# Redesigning a three-helix minibinder against a ricin B lectin domain

Target, a ricin B lectin domain-containing protein from leotiomyceta: MFASTFLLVALVTLGLAQNDTDTSKIRRVYLTSNVNTKFVVTAGGTTAGSSLVVQTLSEKPEQQWLLQDGASTLQLADTTLCIDGGAQSNWKDMGTLSLAECEEGKEAQQWTVMEDGRIALTASNPQQCLDLVFMRAVENNAVGLYSCAGLGNTGAADKGINWPIVDVEAP

Starting binder, a 67-residue minibinder: MSKVERVVIVYKENSKDLNGNEELKYLKAKLKELAEKIKKTGSPELILEFYKVFKEAMIVKDEAEQQ

Domains of this family are best known for binding sugars. The site in question was a patch built mostly from loops, with a little strand beneath. Target residues Met94, Val133, Phe134, Met135 and Leu151 gave it a greasy character. Around them sat charge of both signs: Asp93, Asp131 and Asp158 were acidic, Arg136 and Lys159 basic.

The binder met this patch with two helices. From helix 1, Arg6 and Val10 lay against the target's Phe134, and Glu13 formed a salt bridge with Arg136. Helix 3 brought the larger share. Its Leu48 covered Asp93 and Met94, Phe50 and Phe54 met Phe134, and Met58 met Met135. Tyr51 and Lys55 reached the polar groups around Asp131, Ile59 sat by Leu151, and Asp62 paired with Lys159.

Everything that follows, structures and binding effects alike, was calculated; none of it was measured at the bench. Each mutant was built on the current lead, which at the outset was the starting binder.

## Y51F and E63K

The first mutant carried two mutations on helix 3. Tyr51 was the busiest residue in the binder: it touched the target's Met94, Val133, Phe134 and Tyr146, hydrogen-bonded to Asp131, and made further hydrogen bonds to the backbone of Leu132 and Phe134. Glu63 only grazed Leu151. Y51F kept the ring but dropped the hydroxyl, while E63K reversed a charge.

The pair was predicted to diminish binding strongly, and the current lead stayed in place. The model gave no placement reliable enough to read new contacts from. Phenylalanine cannot make the hydrogen bonds of tyrosine's hydroxyl, which probably mattered here, though E63K could have contributed.

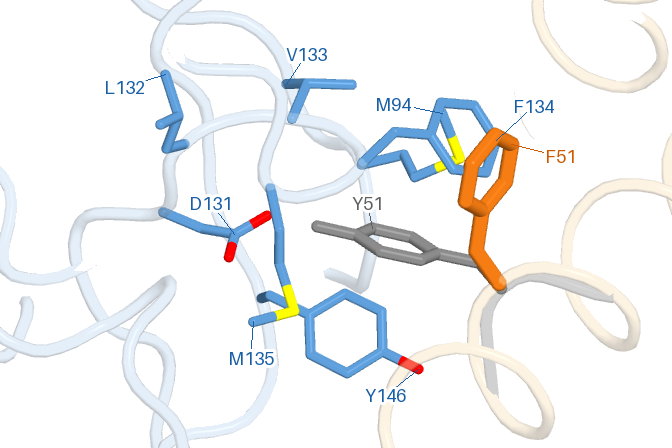
Y51F, with the old side chain in gray, the new one in orange and target residues including Asp131, Leu132, Phe134 and Tyr146 in blue; the mutant is laid onto the earlier design's pose. Dashes in these pictures mark polar contacts in a single prediction; the text follows the consensus of the predictions, so the two can differ.

## N19T and P44E

The next two mutations lay away from the interface. Asn19 sat in a loop and Pro44 in helix 3, and neither had a lasting contact with the target. N19T swapped one small polar residue for another; P44E replaced a proline with an acidic residue.

Together they were predicted to boost binding, so this mutant became the current lead, carrying both Thr19 and Glu44. Neither new residue touched the target, and Ile59 even lost its contact with Asp158. The contacts therefore don't explain the gain. Proline is a poor fit within most helices, so P44E may have steadied helix 3, but the two mutations were never separated.

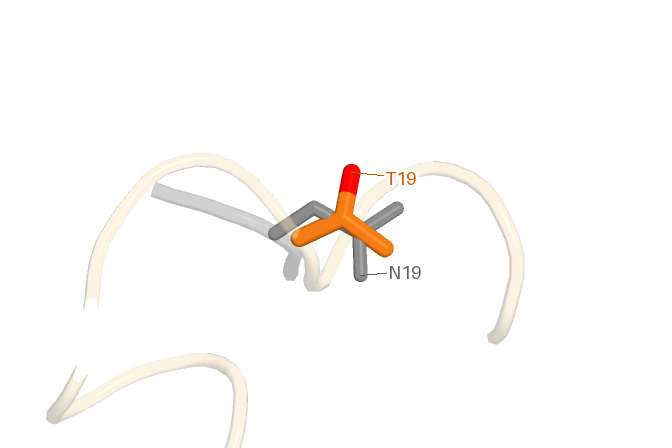
N19T in the binder's loop, where no target residue is close enough to be drawn.

## E13D and E56Q

Glu13, on helix 1, held its salt bridge with the target's Arg136. Glu56, on helix 3, rested against Leu151. E13D kept the negative charge on a shorter side chain, and E56Q kept the length but removed the charge.

This mutant was predicted to diminish binding by a large margin, and the current lead was kept. Yet Asp13 still formed the salt bridge with Arg136, and the clearest local change was that Gln56 made only slight contact with Leu151. Those shifts look too small to account for the size of the drop, and the pair leaves open which mutation was responsible.

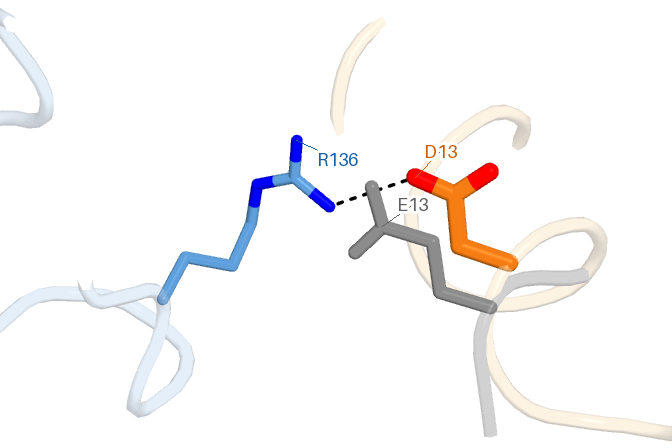
E13D beside the target's Arg136.

## F50W and K52V

Phe50 lay against Phe134 of the target, ring near ring. Lys52, two positions along, rested on Leu151. F50W enlarged the aromatic side chain, and K52V replaced a long, charged one with a short, greasy one.

Binding was predicted to diminish strongly, leaving the current lead unchanged. The binder settled in a different pose, in which Trp50 had no lasting contact with the target and Val52 only skimmed Phe134. Tryptophan's extra bulk may not have fitted where phenylalanine did, but K52V changed at the same time and could share the blame.

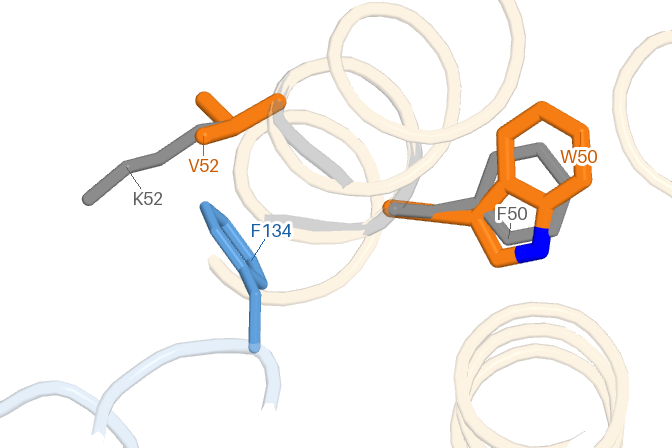
F50W and K52V near the target's Phe134, with the old binder laid onto the new pose.

## Y51M and E56Y

Tyr51 came up again, still with its contacts to Met94, Val133, Phe134 and Tyr146 and its hydrogen bonds to Asp131 and the backbone of Leu132 and Phe134. Y51M removed both the ring and the hydroxyl. Alongside it, E56Y put an aromatic residue where Glu56 had lain on Leu151.

The mutant was predicted to diminish binding, again strongly, and the current lead held. No trustworthy pose emerged, so the new contacts are unknown. Methionine can fill greasy space but cannot replace the hydroxyl's hydrogen bonds, a likely part of the loss. The contribution of E56Y cannot be separated out.

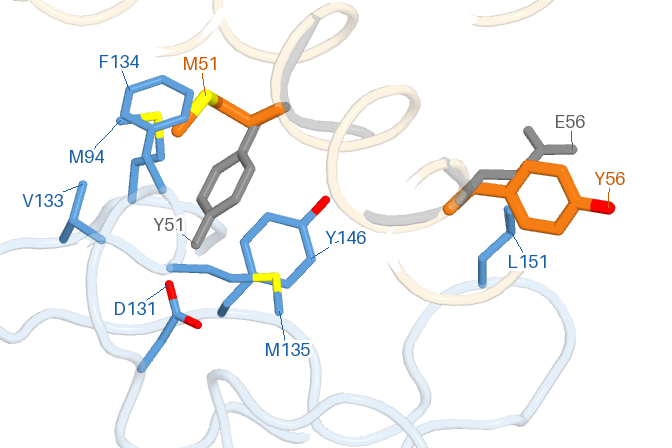
Y51M and E56Y, laid onto the earlier design's pose, near target residues including Asp131, Phe134, Tyr146 and Leu151.

## L46D

Leu46 was on helix 3 but had no lasting contact with the target. L46D, made alone, exchanged a greasy side chain for an acidic one.

Predicted binding was essentially unchanged, and the current lead was retained. Asp46 had no lasting contact either. Since the position did not take part in the interface, its chemistry probably had little to act on there.

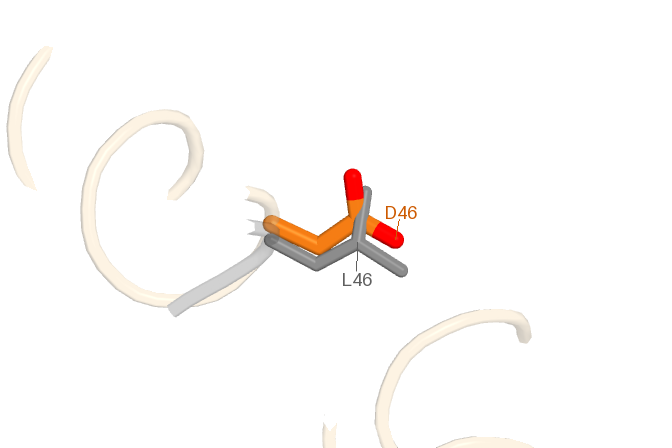
L46D on helix 3, where no target residue is close enough to be drawn.

## F50M

Here Phe50 was changed by itself. It still lay against the target's Phe134, and F50M replaced its ring with a flexible, greasy chain.

The single mutation was predicted to diminish binding strongly, so the current lead remained. The model offered no dependable pose for Met50. Both side chains are greasy, which suggests that grease alone was not enough and that an aromatic ring suited Phe134 better.

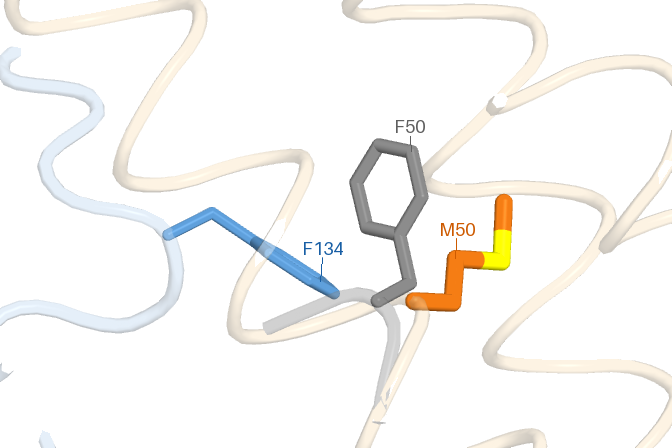
F50M beside the target's Phe134.

## K3L

Lys3, near the start of helix 1, lay along Met94 of the target. K3L removed its positive charge and left a shorter, greasy side chain.

The effect on predicted binding was close to nil, and the current lead did not change. Leu3 made only light contact with Met94 and Phe134. A greasier residue had seemed plausible beside methionine, but the weaker touch may have offset any benefit.

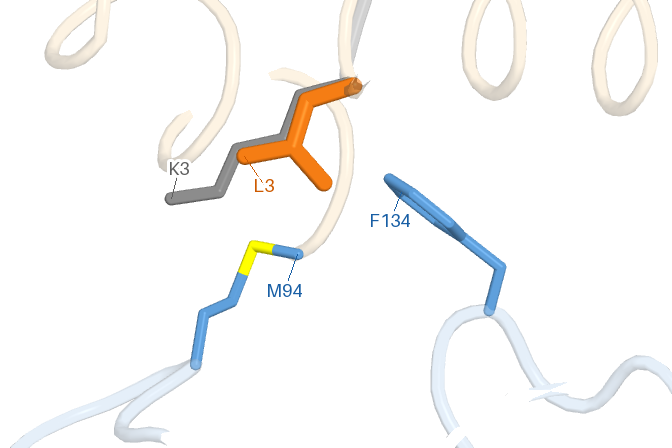
K3L near the target's Met94 and Phe134.

## K3L and E56K

K3L then returned with a partner. Lys3 again started on Met94, and Glu56 on Leu151. E56K reversed the charge at position 56 while keeping a long side chain.

This mutant, too, was predicted to leave binding about where it was, and the current lead stood. Leu3 lightly touched Met94 and Phe134, as before, while Lys56 kept the contact with Leu151. Lysine's long carbon chain can lie against a leucine much as glutamate's can, which may be why the charge reversal cost little.

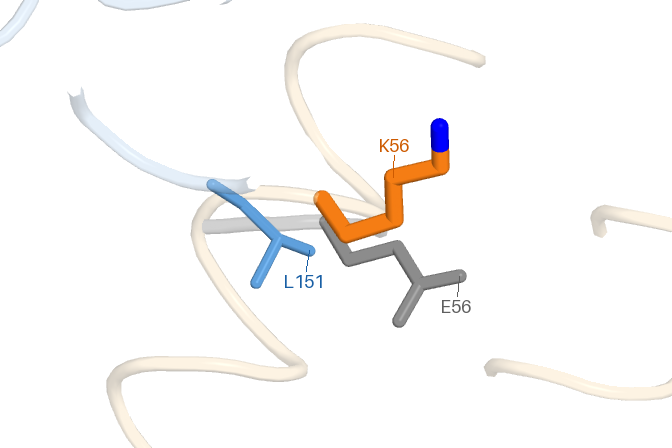
E56K beside the target's Leu151.

## F50Y and I59F

Phe50 lay on Phe134, and in this comparison Ile59 only brushed the target's Thr154 and Ala157. F50Y added a hydroxyl to the ring, and I59F introduced a larger, aromatic side chain.

The two together were predicted to diminish binding, though less severely than the tryptophan and methionine mutants at position 50. The current lead was kept. Tyr50 still lay against Phe134, and Phe59 gained contact with Leu151. The visible contacts thus don't explain the loss; the polar hydroxyl may have sat poorly in greasy surroundings, but I59F is an equally open suspect.

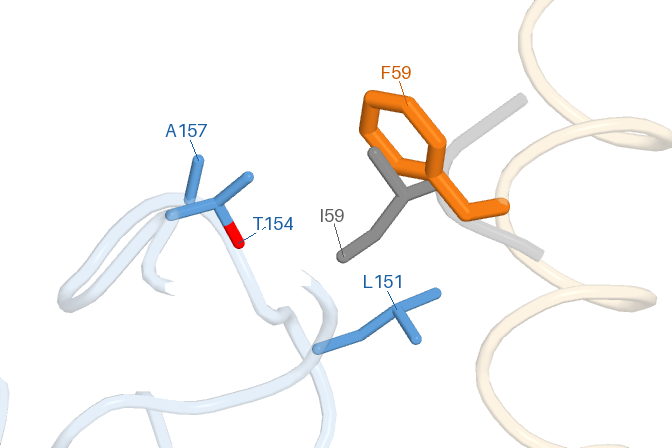
I59F near the target's Leu151, Thr154 and Ala157.

## I47Y and F54G

Ile47 made slight contact with Met94 and Phe134, whereas Phe54 lay firmly on Phe134 and Met135. I47Y brought in a large aromatic residue, and F54G stripped position 54 of its side chain.

A strong fall in binding was predicted, and the current lead survived. Tyr47 did settle on Met94, but Gly54 hardly met Phe134. Lys55 and Ile59 picked up Met135, while Val7 lost Phe134, Val10 lost Arg136 and Leu48 lost Met94. Removing a big greasy side chain probably left a gap that these shifts did not fill, though I47Y was also present.

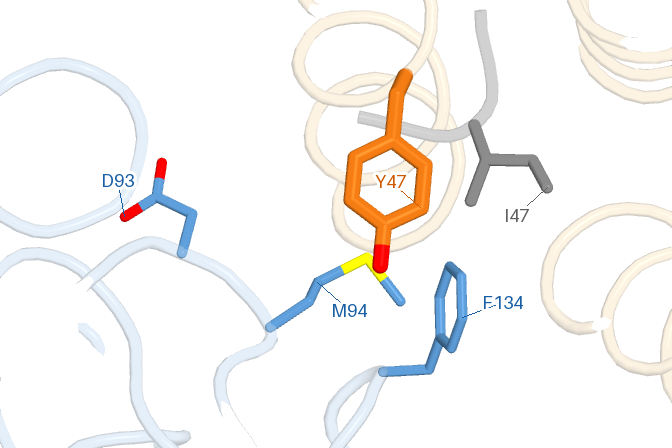
I47Y near the target's Asp93, Met94 and Phe134.

## R6L

Arg6, on helix 1, lay against the target's Phe134. R6L, made alone, traded its long, positively charged side chain for a compact, greasy one.

This mutation was predicted to boost binding, and the mutant became the current lead, now with Leu6, Thr19 and Glu44. Leu6 kept Phe134 and added contact with Arg136; elsewhere, Ile59 regained Asp158. The likely reason is charge: an arginine so close to the target's own Arg136 would have been repelled, and leucine is not.

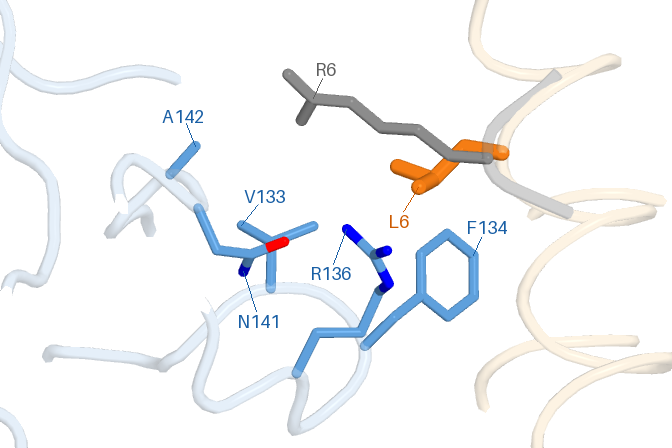
R6L near target residues including Phe134 and Arg136.

## E13P and K55M

Both mutations struck salt bridges. Glu13 paired with Arg136, while Lys55 paired with Asp131 and Asp158 and also lay against Tyr146. E13P put a proline into helix 1, and K55M replaced a charged side chain with a neutral one.

The mutant was predicted to diminish binding greatly, and the current lead was untouched. No believable pose was found. Neither proline nor methionine carries a charge, so neither could restore the lost pairings, which probably explains much of the fall. How it divides between the two positions is unknown.

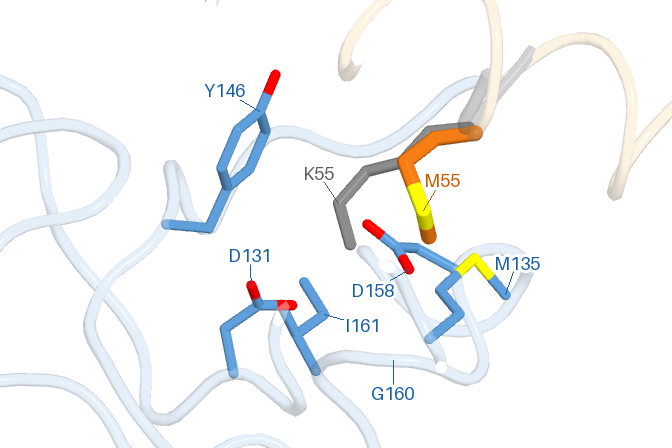
K55M, laid onto the earlier design's pose, near target residues including Asp131, Tyr146 and Asp158.

## F54Y

Phe54, resting on Phe134 and Met135, was this time changed alone. F54Y added just a hydroxyl.

That small addition was predicted to diminish binding strongly, and the current lead stayed. Tyr54 kept both neighbors and even gained a hydrogen bond to the backbone of Phe134, while Val7 lost its contact with Phe134. A polar group in a greasy pocket can cost more than one hydrogen bond repays, a plausible reading here, although the contacts alone would not have forecast so large a drop.

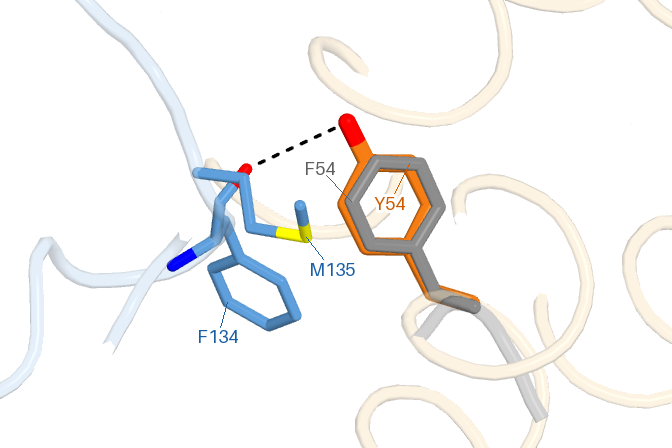
F54Y beside the target's Phe134 and Met135.

## L48I

Leu48, on helix 3, covered the target's Asp93 and Met94. L48I kept the same atoms in a different branching pattern.

It was predicted to diminish binding, and the current lead was kept. Ile48 made only faint contact with Asp93 and none of note with Met94. With size and greasiness matched, the side chain's shape was the likely difference.

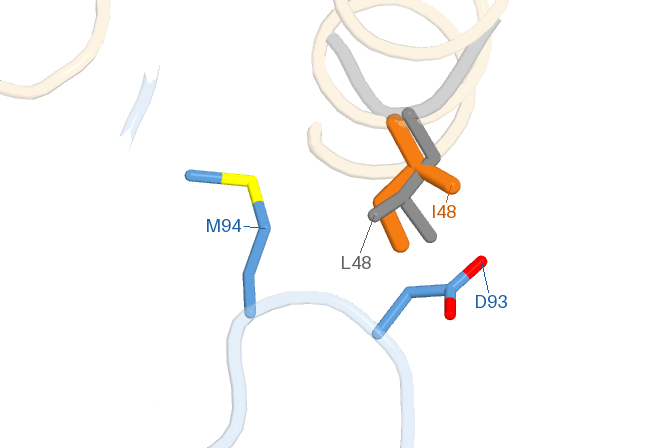
L48I near the target's Asp93 and Met94.

## V7M and F50Y

Val7, on helix 1, and Phe50, on helix 3, both lay against Phe134. V7M lengthened the first side chain, and F50Y again added a hydroxyl to the second.

Together they were predicted to diminish binding, so the current lead remained. Tyr50 kept its place on Phe134, but Met7 barely reached it. The longer, more flexible methionine may have fitted less well than compact valine; F50Y, present here as it was beside I59F, may also have contributed.

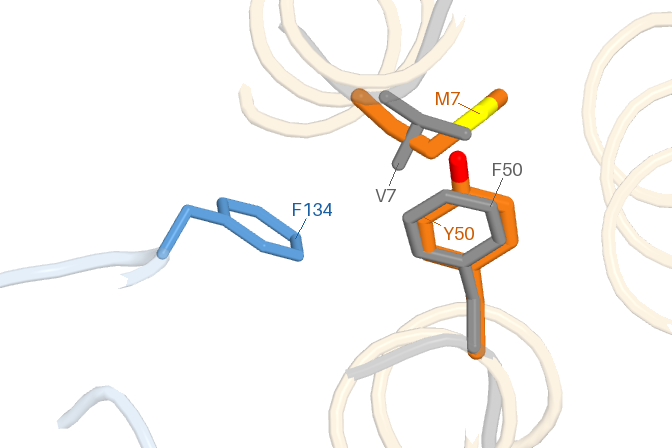
V7M and F50Y around the target's Phe134.

## L48G

Finally, Leu48, still covering Asp93 and Met94, was cut back to glycine. L48G removed the whole side chain.

The mutation was predicted to diminish binding, and the current lead was kept. Gly48 had no lasting contact with the target, and Ile59 lost Asp158. The simplest inference is that the greasy cover over Met94 had gone.

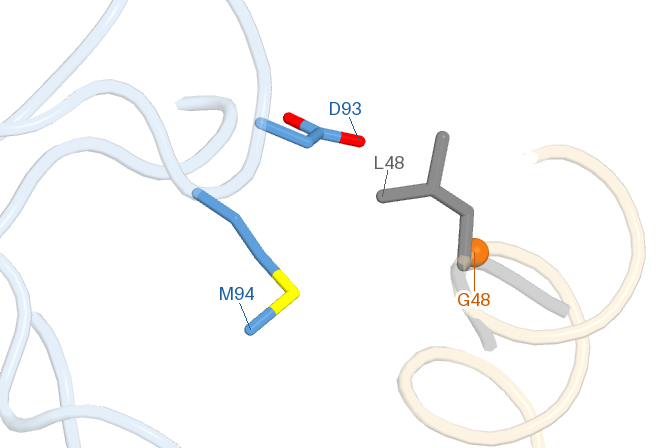
L48G near the target's Asp93 and Met94.

## The final design

The last current lead was the overall best: the starting binder plus R6L, N19T and P44E. It was predicted to bind far more strongly than the starting binder, with a confidently modelled interface.

Final binder: MSKVELVVIVYKENSKDLTGNEELKYLKAKLKELAEKIKKTGSEELILEFYKVFKEAMIVKDEAEQQ

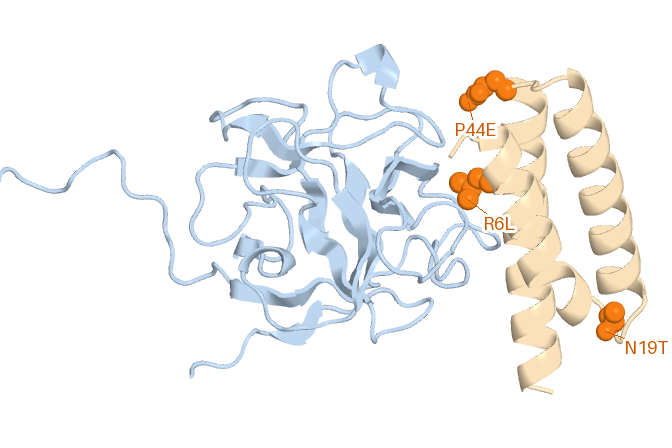
The whole final complex, with the target in pale blue, the binder in pale orange and the side chains that differ from the start shown as orange spheres.

## What this target wants from a binder

The predictions favored an aromatic, greasy center around the target's Phe134. Phenylalanine was preferred at positions 50 and 54. At 54, tyrosine alone was costly; at 50, methionine alone was costly, while tyrosine and tryptophan were tried only with partners. Leucine suited position 6, close to Arg136, better than arginine did. Valine at 7 looked preferable to methionine, though that rests on a paired mutant.

At position 48, next to Met94, leucine was favored over both isoleucine and glycine, so shape counted as well as grease.

Around that center, polar partners had to match. Tyrosine at 51 offered both a ring and a hydroxyl, and both mutants that lost the hydroxyl fared badly. Lysine at 55 faced Asp131 and Asp158, and glutamate at 13 faced Arg136; the predictions favored keeping both, although each was changed only alongside another mutation.

Positions 3 and 46 were tolerant of the changes tried, and 56 accepted lysine. Positions 19 and 44 showed that residues away from the target can matter too, for reasons the contacts did not reveal.

What the predictions advised against was adding polar groups beside Phe134, emptying positions 48 or 54, and giving up charges that pair with the target's own.